User: Arginine stands out at this site, recurring across the strands of the target, a DUF2490 domain-containing protein from Halieaceae.

Target sequence: MRVFPALLGALLFYSVLPAHAEPTINEYNAYLKKGPWTALYRRSEGTWHAQLTRKAGAFTLGYRQADLRLAREHRGSIEQALMKRGNVSLAHRLEYRSFDRSRLDDHWRYRLIVDYRHPVTDKVVAWVRLQPRLAHFGGRRLFDARDQVGLEFQFGSLRLSPFYERYALRRWDRHGGNVIGLHATIEL

Starting minibinder: MREEVVFRGKYVRVIIAPGPDTYYADFYDAFGDIILNLEAPLTDEGFEKLKKEAEEIARELEER

Backbone model:
């Protein structure tokens, strides 16, 4: 019996069941990849992110600027690939967030990144990504999570991936918001 | 000790929770990133004042 597709279907269904539904936003991501470099541009209403990353072996270094309605963020990161076994990948990332035009203190954030990718066809991949995160500042640790599911469609050097995200606020089982988004990736 | 989501906008969400010495109102953007916090004394009066201030700020930000 194949349990994984049923679990994926149940998670998707559960994530969209409303009582008093949390807000939904749209998120659009454009990626350009060339060699070890990836450039990201993200848009959502009223905000944008621009990021450059470079891979070096198991490590990826990143710099991001973001205009977040309240603030301008500058973010440095280092990510390490930890494991790849079958269709599952594991990584973790440490981020340092710094702000202009905000009274929010600079702080560190850690995240674990669990990816599952299931080839449906040679052109279509179903995927799940779980990203529990822990921010540390002021003697506090604040938990949240971005849990995503999507399909990735390949059209030559272009990949388009609609996705849904359930955002967990303060606890993994606490629904904090929804994203309906798109990743567009060009391999150069 | 109270923890409460006091604003649920499309672009801004605010939760008040107790810290070691004060209540915090933490402001999250649409991507779940914390972008502002405010503090008030760990009293019922502090909580209610913080909630009122946070709601006002969040509403302004949500509309802009």
């Amino acid at each position: 019996m194949r349990v994984f597709p049923a679990l994926l279907g149940a998670l998707l269904f559960y994530s969209v069941l409303p009582a008093h539904a949390e807000p939904t936003i749209n998120e659009y991501n454009a990626y350009l990849k060339k060699g070890p470099w990836t450039a990201l541009y993200r848009r959502s209403e009223g905000t944008w992110h621009a990021q450059l990353t470079r891979k070096a072996g198991a490590f990826t270094l990143g710099y991001r600027q973001a205009d977040l309605r309240l603030a301008r963020e500058h973010r440095g990161s280092i990510e390490q690939a930890l494991m790849k076994r079958g269709n599952v990948s594991l990584a973790h990332r440490l981020e340092y967030r710094s702000f202009d035009r905000s009274r929010l203190d600079d702080h560190w954030r850690y995240r674990l990144i669990v990816d599952y990718r299931h080839p449906v066809t040679d052109k279509v991949v179903a995927w799940v990504r779980l990203q529990p995160r822990l921010a540390h500042f002021g003697g506090r640790r604040l938990f949240d999570a971005r849990d995503q599911v999507g399909l990735e469609f390949q059209f030559g050097s272009l990949r388009l991936s609609p996705f849904y995200e359930r955002y967990a606020l303060r606890r993994w089982d606490r629904h904090g918001g929804n994203v309906i988004g798109l990743h567009a990736t060009i391999e150069l | 000790m109270r923890e409460e989501v006091v604003f649920r906008g499309k672009y801004v969400r605010v939760i008040i929770a107790p810290g070691p010495d004060t209540y915090y109102a933490d402001f999250y953007d649409a991507f779940g990133d914390i972008i502002l916090n405010l503090e008030a004394p760990l009293t019922d009066e502090g909580f209610e004042k913080l909630k009122k201030e946070a709601e006002e700020i969040a509403r302004e930000l949500e509309e802009r």

Reply: All the structures and outcomes here are computed, not measured.

User: Which way does predicted affinity move with the binder mutation A30L?

Reply: It stays about level, so alanine remains. In this loop, leucine keeps alanine's contact with the target's Ile25, reaches Glu45 and adds a backbone hydrogen bond to Tyr167. The extra bulk seems tolerated but unrewarded.

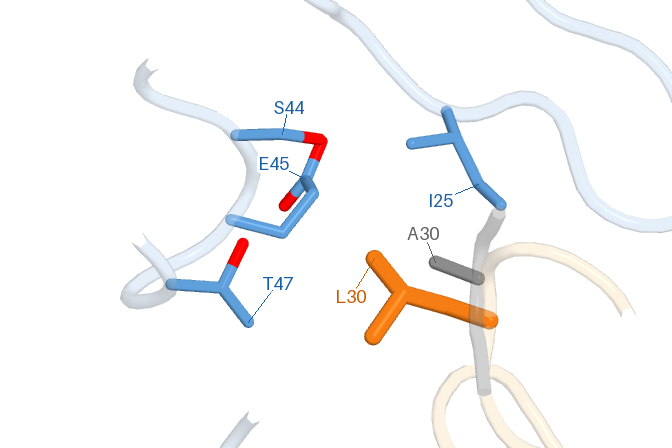
A30L beside target Ile25 and Glu45, with old side chains gray, new ones orange and target residues blue. The close-ups each come from a single predicted structure, whose polar contacts are dashed; the discussion ignores those that don't recur across predictions.

User: Does K10R lose or gain predicted affinity against the working design?

Reply: Neither, and lysine stays. Both positive side chains reach from a loop to the target's Ile25 and Glu45. Arginine also touches Pro23 and hydrogen-bonds to Thr24's backbone, without evident benefit.

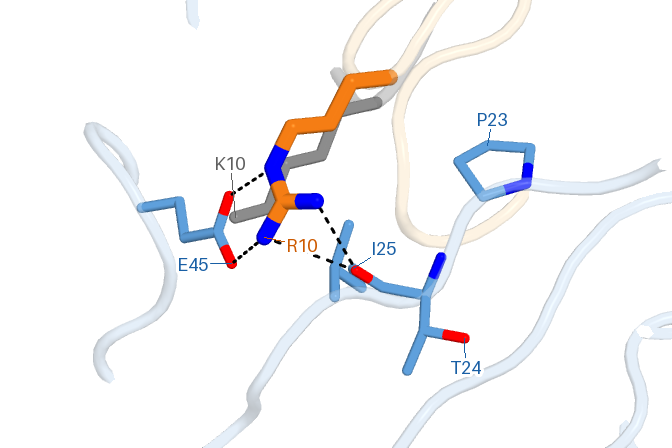
K10R with target Pro23, Thr24, Ile25 and Glu45.

User: Suppose E62Y were present. Would the binder be poorer?

Reply: No, it is predicted to be about as good, so glutamate stays. This helix position trades a backbone hydrogen bond to the target's Arg69 for packing against Arg69 and Leu70, perhaps an even exchange.

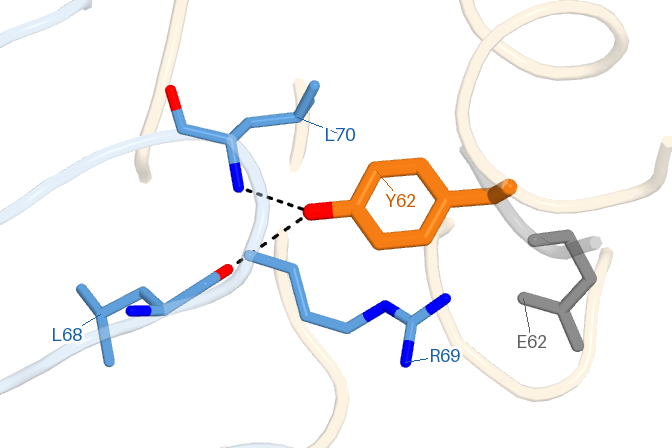
E62Y near target Leu68, Arg69 and Leu70.

User: Does N37D/L61A leave binding better or worse?

Reply: Better, as modelled, and this becomes the working design. Strand residue Asn37 only grazes the target, whereas aspartate forms a salt bridge with Arg140, packs against Leu104 and makes a backbone hydrogen bond to Arg103. On the helix, Ala61 keeps leucine's contact with target Leu70 and adds a backbone bond to Arg69. Charge pairing and a closer fit could both contribute.

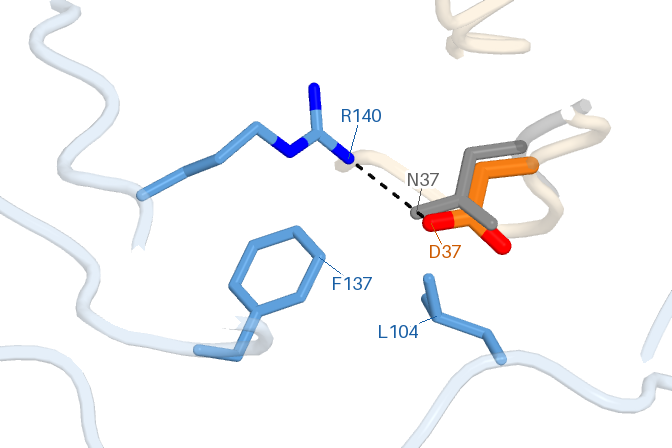
N37D with target Leu104, Phe137 and Arg140.

User: Quick check on F31N: gain, loss or wash?

Reply: A predicted gain, carried forward. The loop phenylalanine lies against the target's Glu27, Arg42, Ser44 and His49. Asparagine instead hydrogen-bonds to Glu27 and, through its backbone, to Arg133. Such polar surroundings probably suit an amide better than a greasy ring.

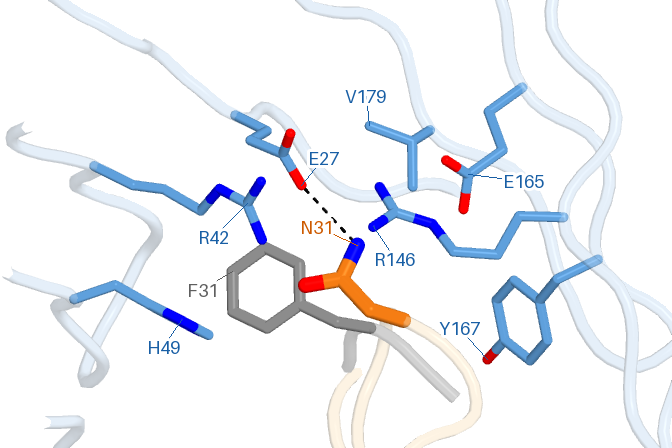
F31N among target Glu27, Arg42, His49 and Arg146.

User: Where does G32N/D33E take the predicted affinity?

Reply: Sharply downward, so both are dropped. Gly32 has little target contact, while asparagine packs and hydrogen-bonds with Tyr167. Glu33 keeps aspartate's salt bridges to target Arg75, Arg109 and Arg133 and adds Arg97. Those contacts don't explain the loss, though binder Tyr11 loses its hydrogen bond to target Glu45. The loop may need glycine's flexibility or aspartate's shorter reach.

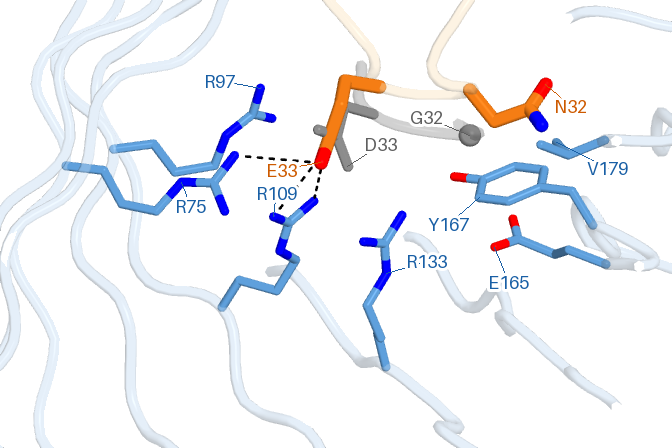
G32N/D33E with target Arg75, Arg97, Arg109, Arg133 and Tyr167.

User: Is affinity lost or gained with L36F?

Reply: Neither, by the predictions, and leucine stays. On this strand, phenylalanine settles against the target's Leu70 and Ser102, which leucine only skims, but that packing appears to add little.

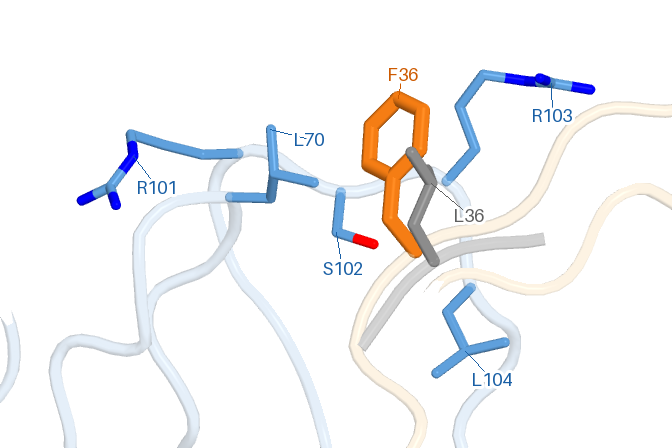
L36F beside target Leu70 and Ser102.

User: Would I15M/D33N/A61R make a poorer binder?

Reply: Yes, far poorer in the predictions, and it is discarded. No reliable bound structure emerges, so the new contacts are unknown. In the working design, Ile15 rests on target Leu169 and Arg170, Ala61 on Leu70, and Asp33 pairs with clustered arginines. Neutralizing Asp33 is a plausible cause, as is placing Arg61 near target Arg69, but neither is isolated.

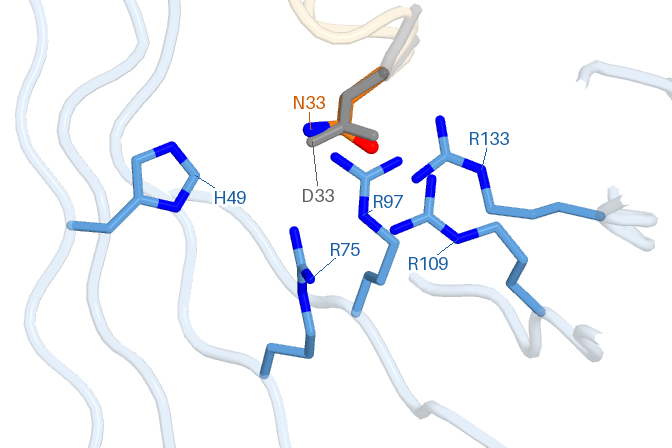
D33N laid onto the earlier design's pose, with target Arg75, Arg97, Arg109 and Arg133.

User: Tell me whether A17I binds better or worse than the working design.

Reply: Worse, computationally, so alanine stays. Either residue at this strand position only brushes the target's Arg170. With isoleucine, binder Ile15 loses contact with Arg170 and Tyr11 loses its hydrogen bond to target Glu45, so the bulk may disturb how the binder sits.

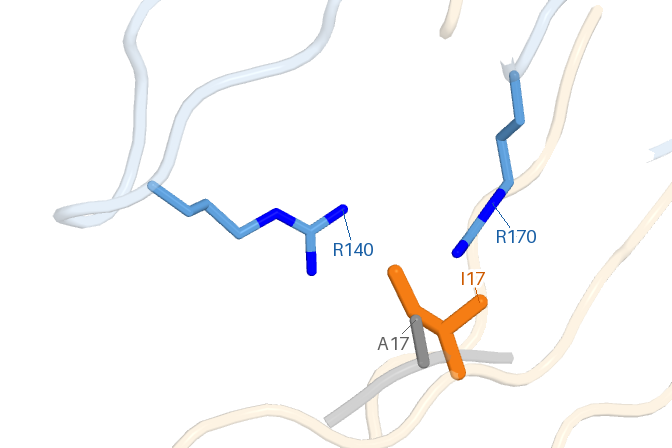
A17I near target Arg140 and Arg170.

User: Gain, loss or wash for R8M/I35V/L36F?

Reply: A predicted gain, and all three enter the working design. On the first strand, Met8 gives up arginine's salt bridge to the target's Glu22. Val35 preserves isoleucine's packing on Leu68 and Leu70 and its backbone bond to Ser102, while Phe36 again meets Leu70 and Ser102. Since L36F alone is neutral, the gain presumably needs at least one of the others. Shedding positive charge could help against this arginine-rich target.

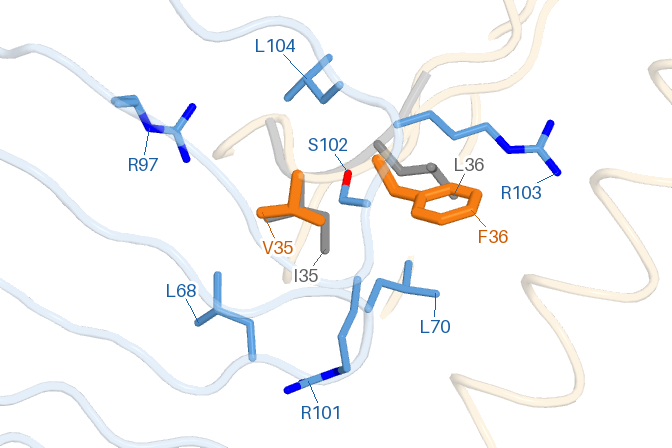
I35V/L36F with target Leu68, Leu70 and Ser102.

User: In which direction does D26S/A61F/E62M move affinity?

Reply: Far downward in the predictions, so none is kept. Strand residue Asp26 forms salt bridges with the target's Arg140 and Arg170, whereas serine only hydrogen-bonds to Arg140. Phe61 still touches Leu70, but both helix positions lose their backbone bonds to Arg69. Either set of losses could be responsible.

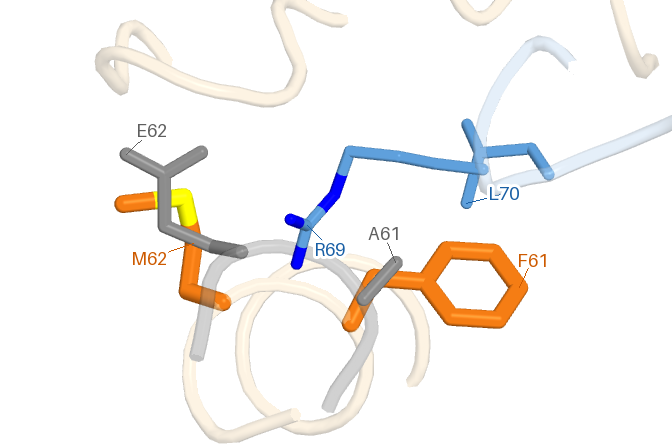
A61F/E62M beside target Arg69 and Leu70.

User: Does the R13M/F27E variant lose or gain affinity?

Reply: It is predicted to lose heavily and is set aside. Both positions lie on strands. Met13 keeps contact with the target's Leu169 but lacks arginine's hydrogen bonds to Tyr167 and the Gly176 backbone. Glu27 puts a charge against target Leu70, where phenylalanine offers a hydrophobic partner. Both changes look costly, though their shares are unknown.

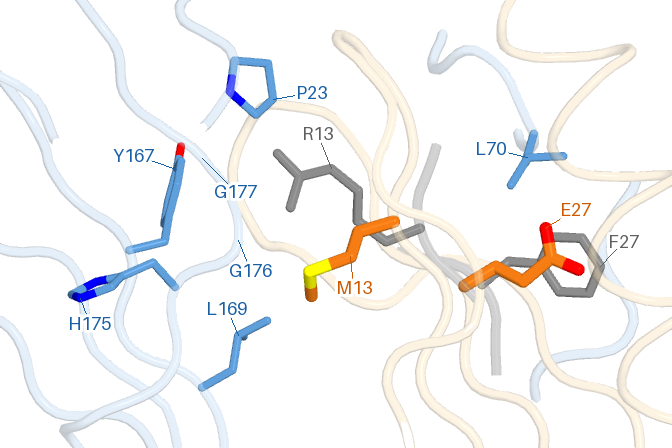
R13M/F27E with target Leu70, Tyr167, Leu169 and Gly176.

User: Suppose the binder carried D29V/A30V/L38D. Would it be poorer?

Reply: Yes, much poorer as computed, so these are dropped. The variant has no dependable docked structure. Beforehand, strand residues Asp29 and Leu38 hardly meet the target, while Ala30 touches Ile25 and bonds through its backbone to Tyr167. Since position 30 tolerates leucine earlier, size alone is an unlikely explanation. The binder's own fold may suffer.

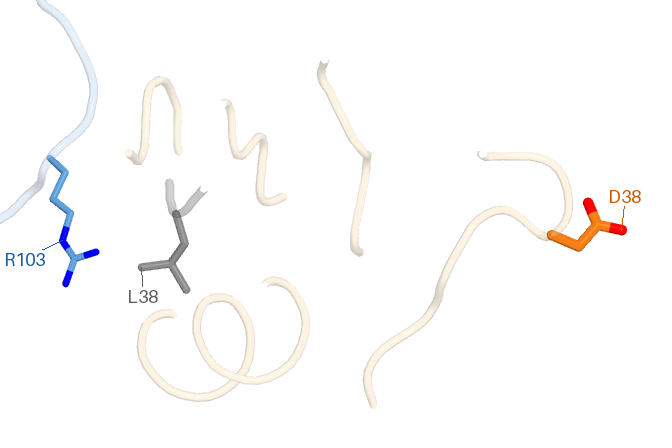
L38D laid onto the earlier design's pose, near target Arg103.

User: Is binding better or worse with D26E/G32F/D33E?

Reply: Predicted binding is worse, and the working design stands. Both glutamates retain the aspartates' salt bridges, and Phe32 adds packing against the target's Ile25, Tyr167 and Val179 where glycine offers little. However, binder Lys10 and Tyr11 lose contact with Ile25, perhaps displaced by the ring. Changing Gly32 and Asp33 together again accompanies a loss, without revealing which matters.

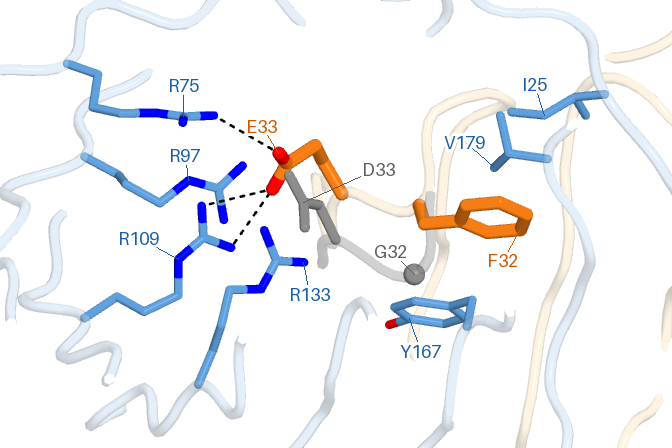
G32F/D33E with target Ile25, Arg75, Arg97, Arg109, Arg133 and Tyr167.

User: And R13K: gain, loss or wash?

Reply: A predicted gain, and it is kept. Lysine retains the hydrogen bond to the target's Tyr167 and the packing on Leu169, giving up Pro23 and Gly176. Elsewhere, binder Asn31 gains a hydrogen bond to target Glu165, and Met8 packs against Leu169. A slimmer side chain that still donates a hydrogen bond may let these neighbors settle.

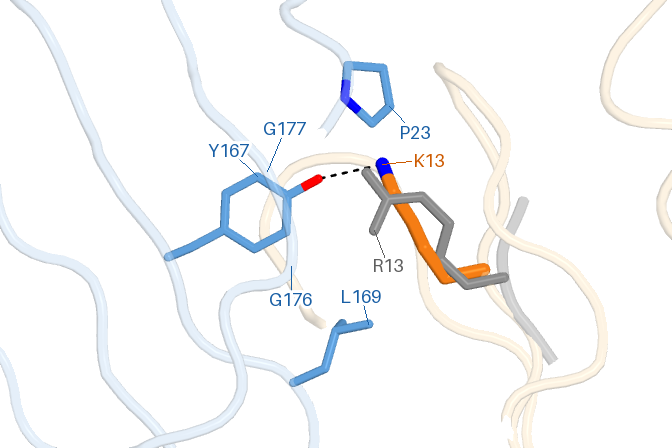
R13K with target Pro23, Tyr167, Leu169 and Gly176.

User: Which design is best overall, and what does this target want?

Reply: The best is R8M/R13K/F31N/I35V/L36F/N37D/L61A, predicted to bind far better than the start, with a confidently modelled interface.

Its sequence: MREEVVFMGKYVKVIIAPGPDTYYADFYDANGDIVFDLEAPLTDEGFEKLKKEAEEIAREAEER

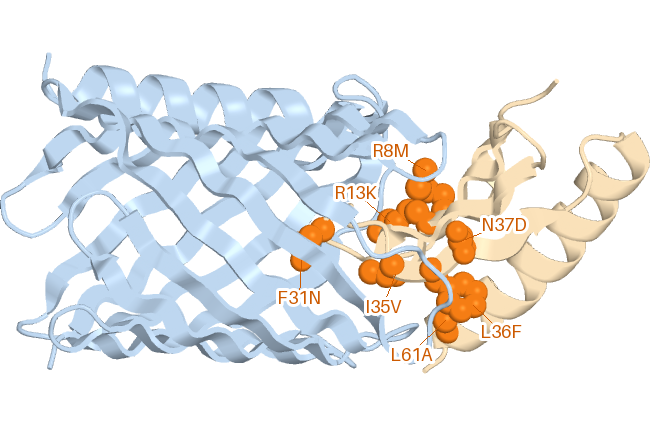
The final complex, with the target pale blue, the binder pale orange and side chains that differ from the start as orange spheres.

The predictions favor short acidic side chains facing the target's arginines: binder Asp33 among Arg75, Arg97, Arg109 and Arg133, Asp26 at Arg140 and Arg170, and Asp37 at Arg140. They also favor hydrogen-bonding side chains at binder positions 31 and 13, with asparagine reaching target Glu27 and Glu165, and lysine reaching Tyr167.

Hydrophobic binder residues supply the packing. Phe27, Val35, Phe36 and Ala61 gather around target Leu70, Ile34 meets Leu104 and Phe137, and Ile15 rests on Leu169. Backbone hydrogen bonds to target Ser102 and Arg69 help hold this arrangement.

The predictions argue against phenylalanine at binder position 31 and isoleucine at 17. More tentatively, since these mutations come in groups, they discourage neutralizing or lengthening Asp26 and Asp33, enlarging Gly32 or Ala61, and putting a charge at 27 or 38. Extra contacts alone often bring no predicted gain.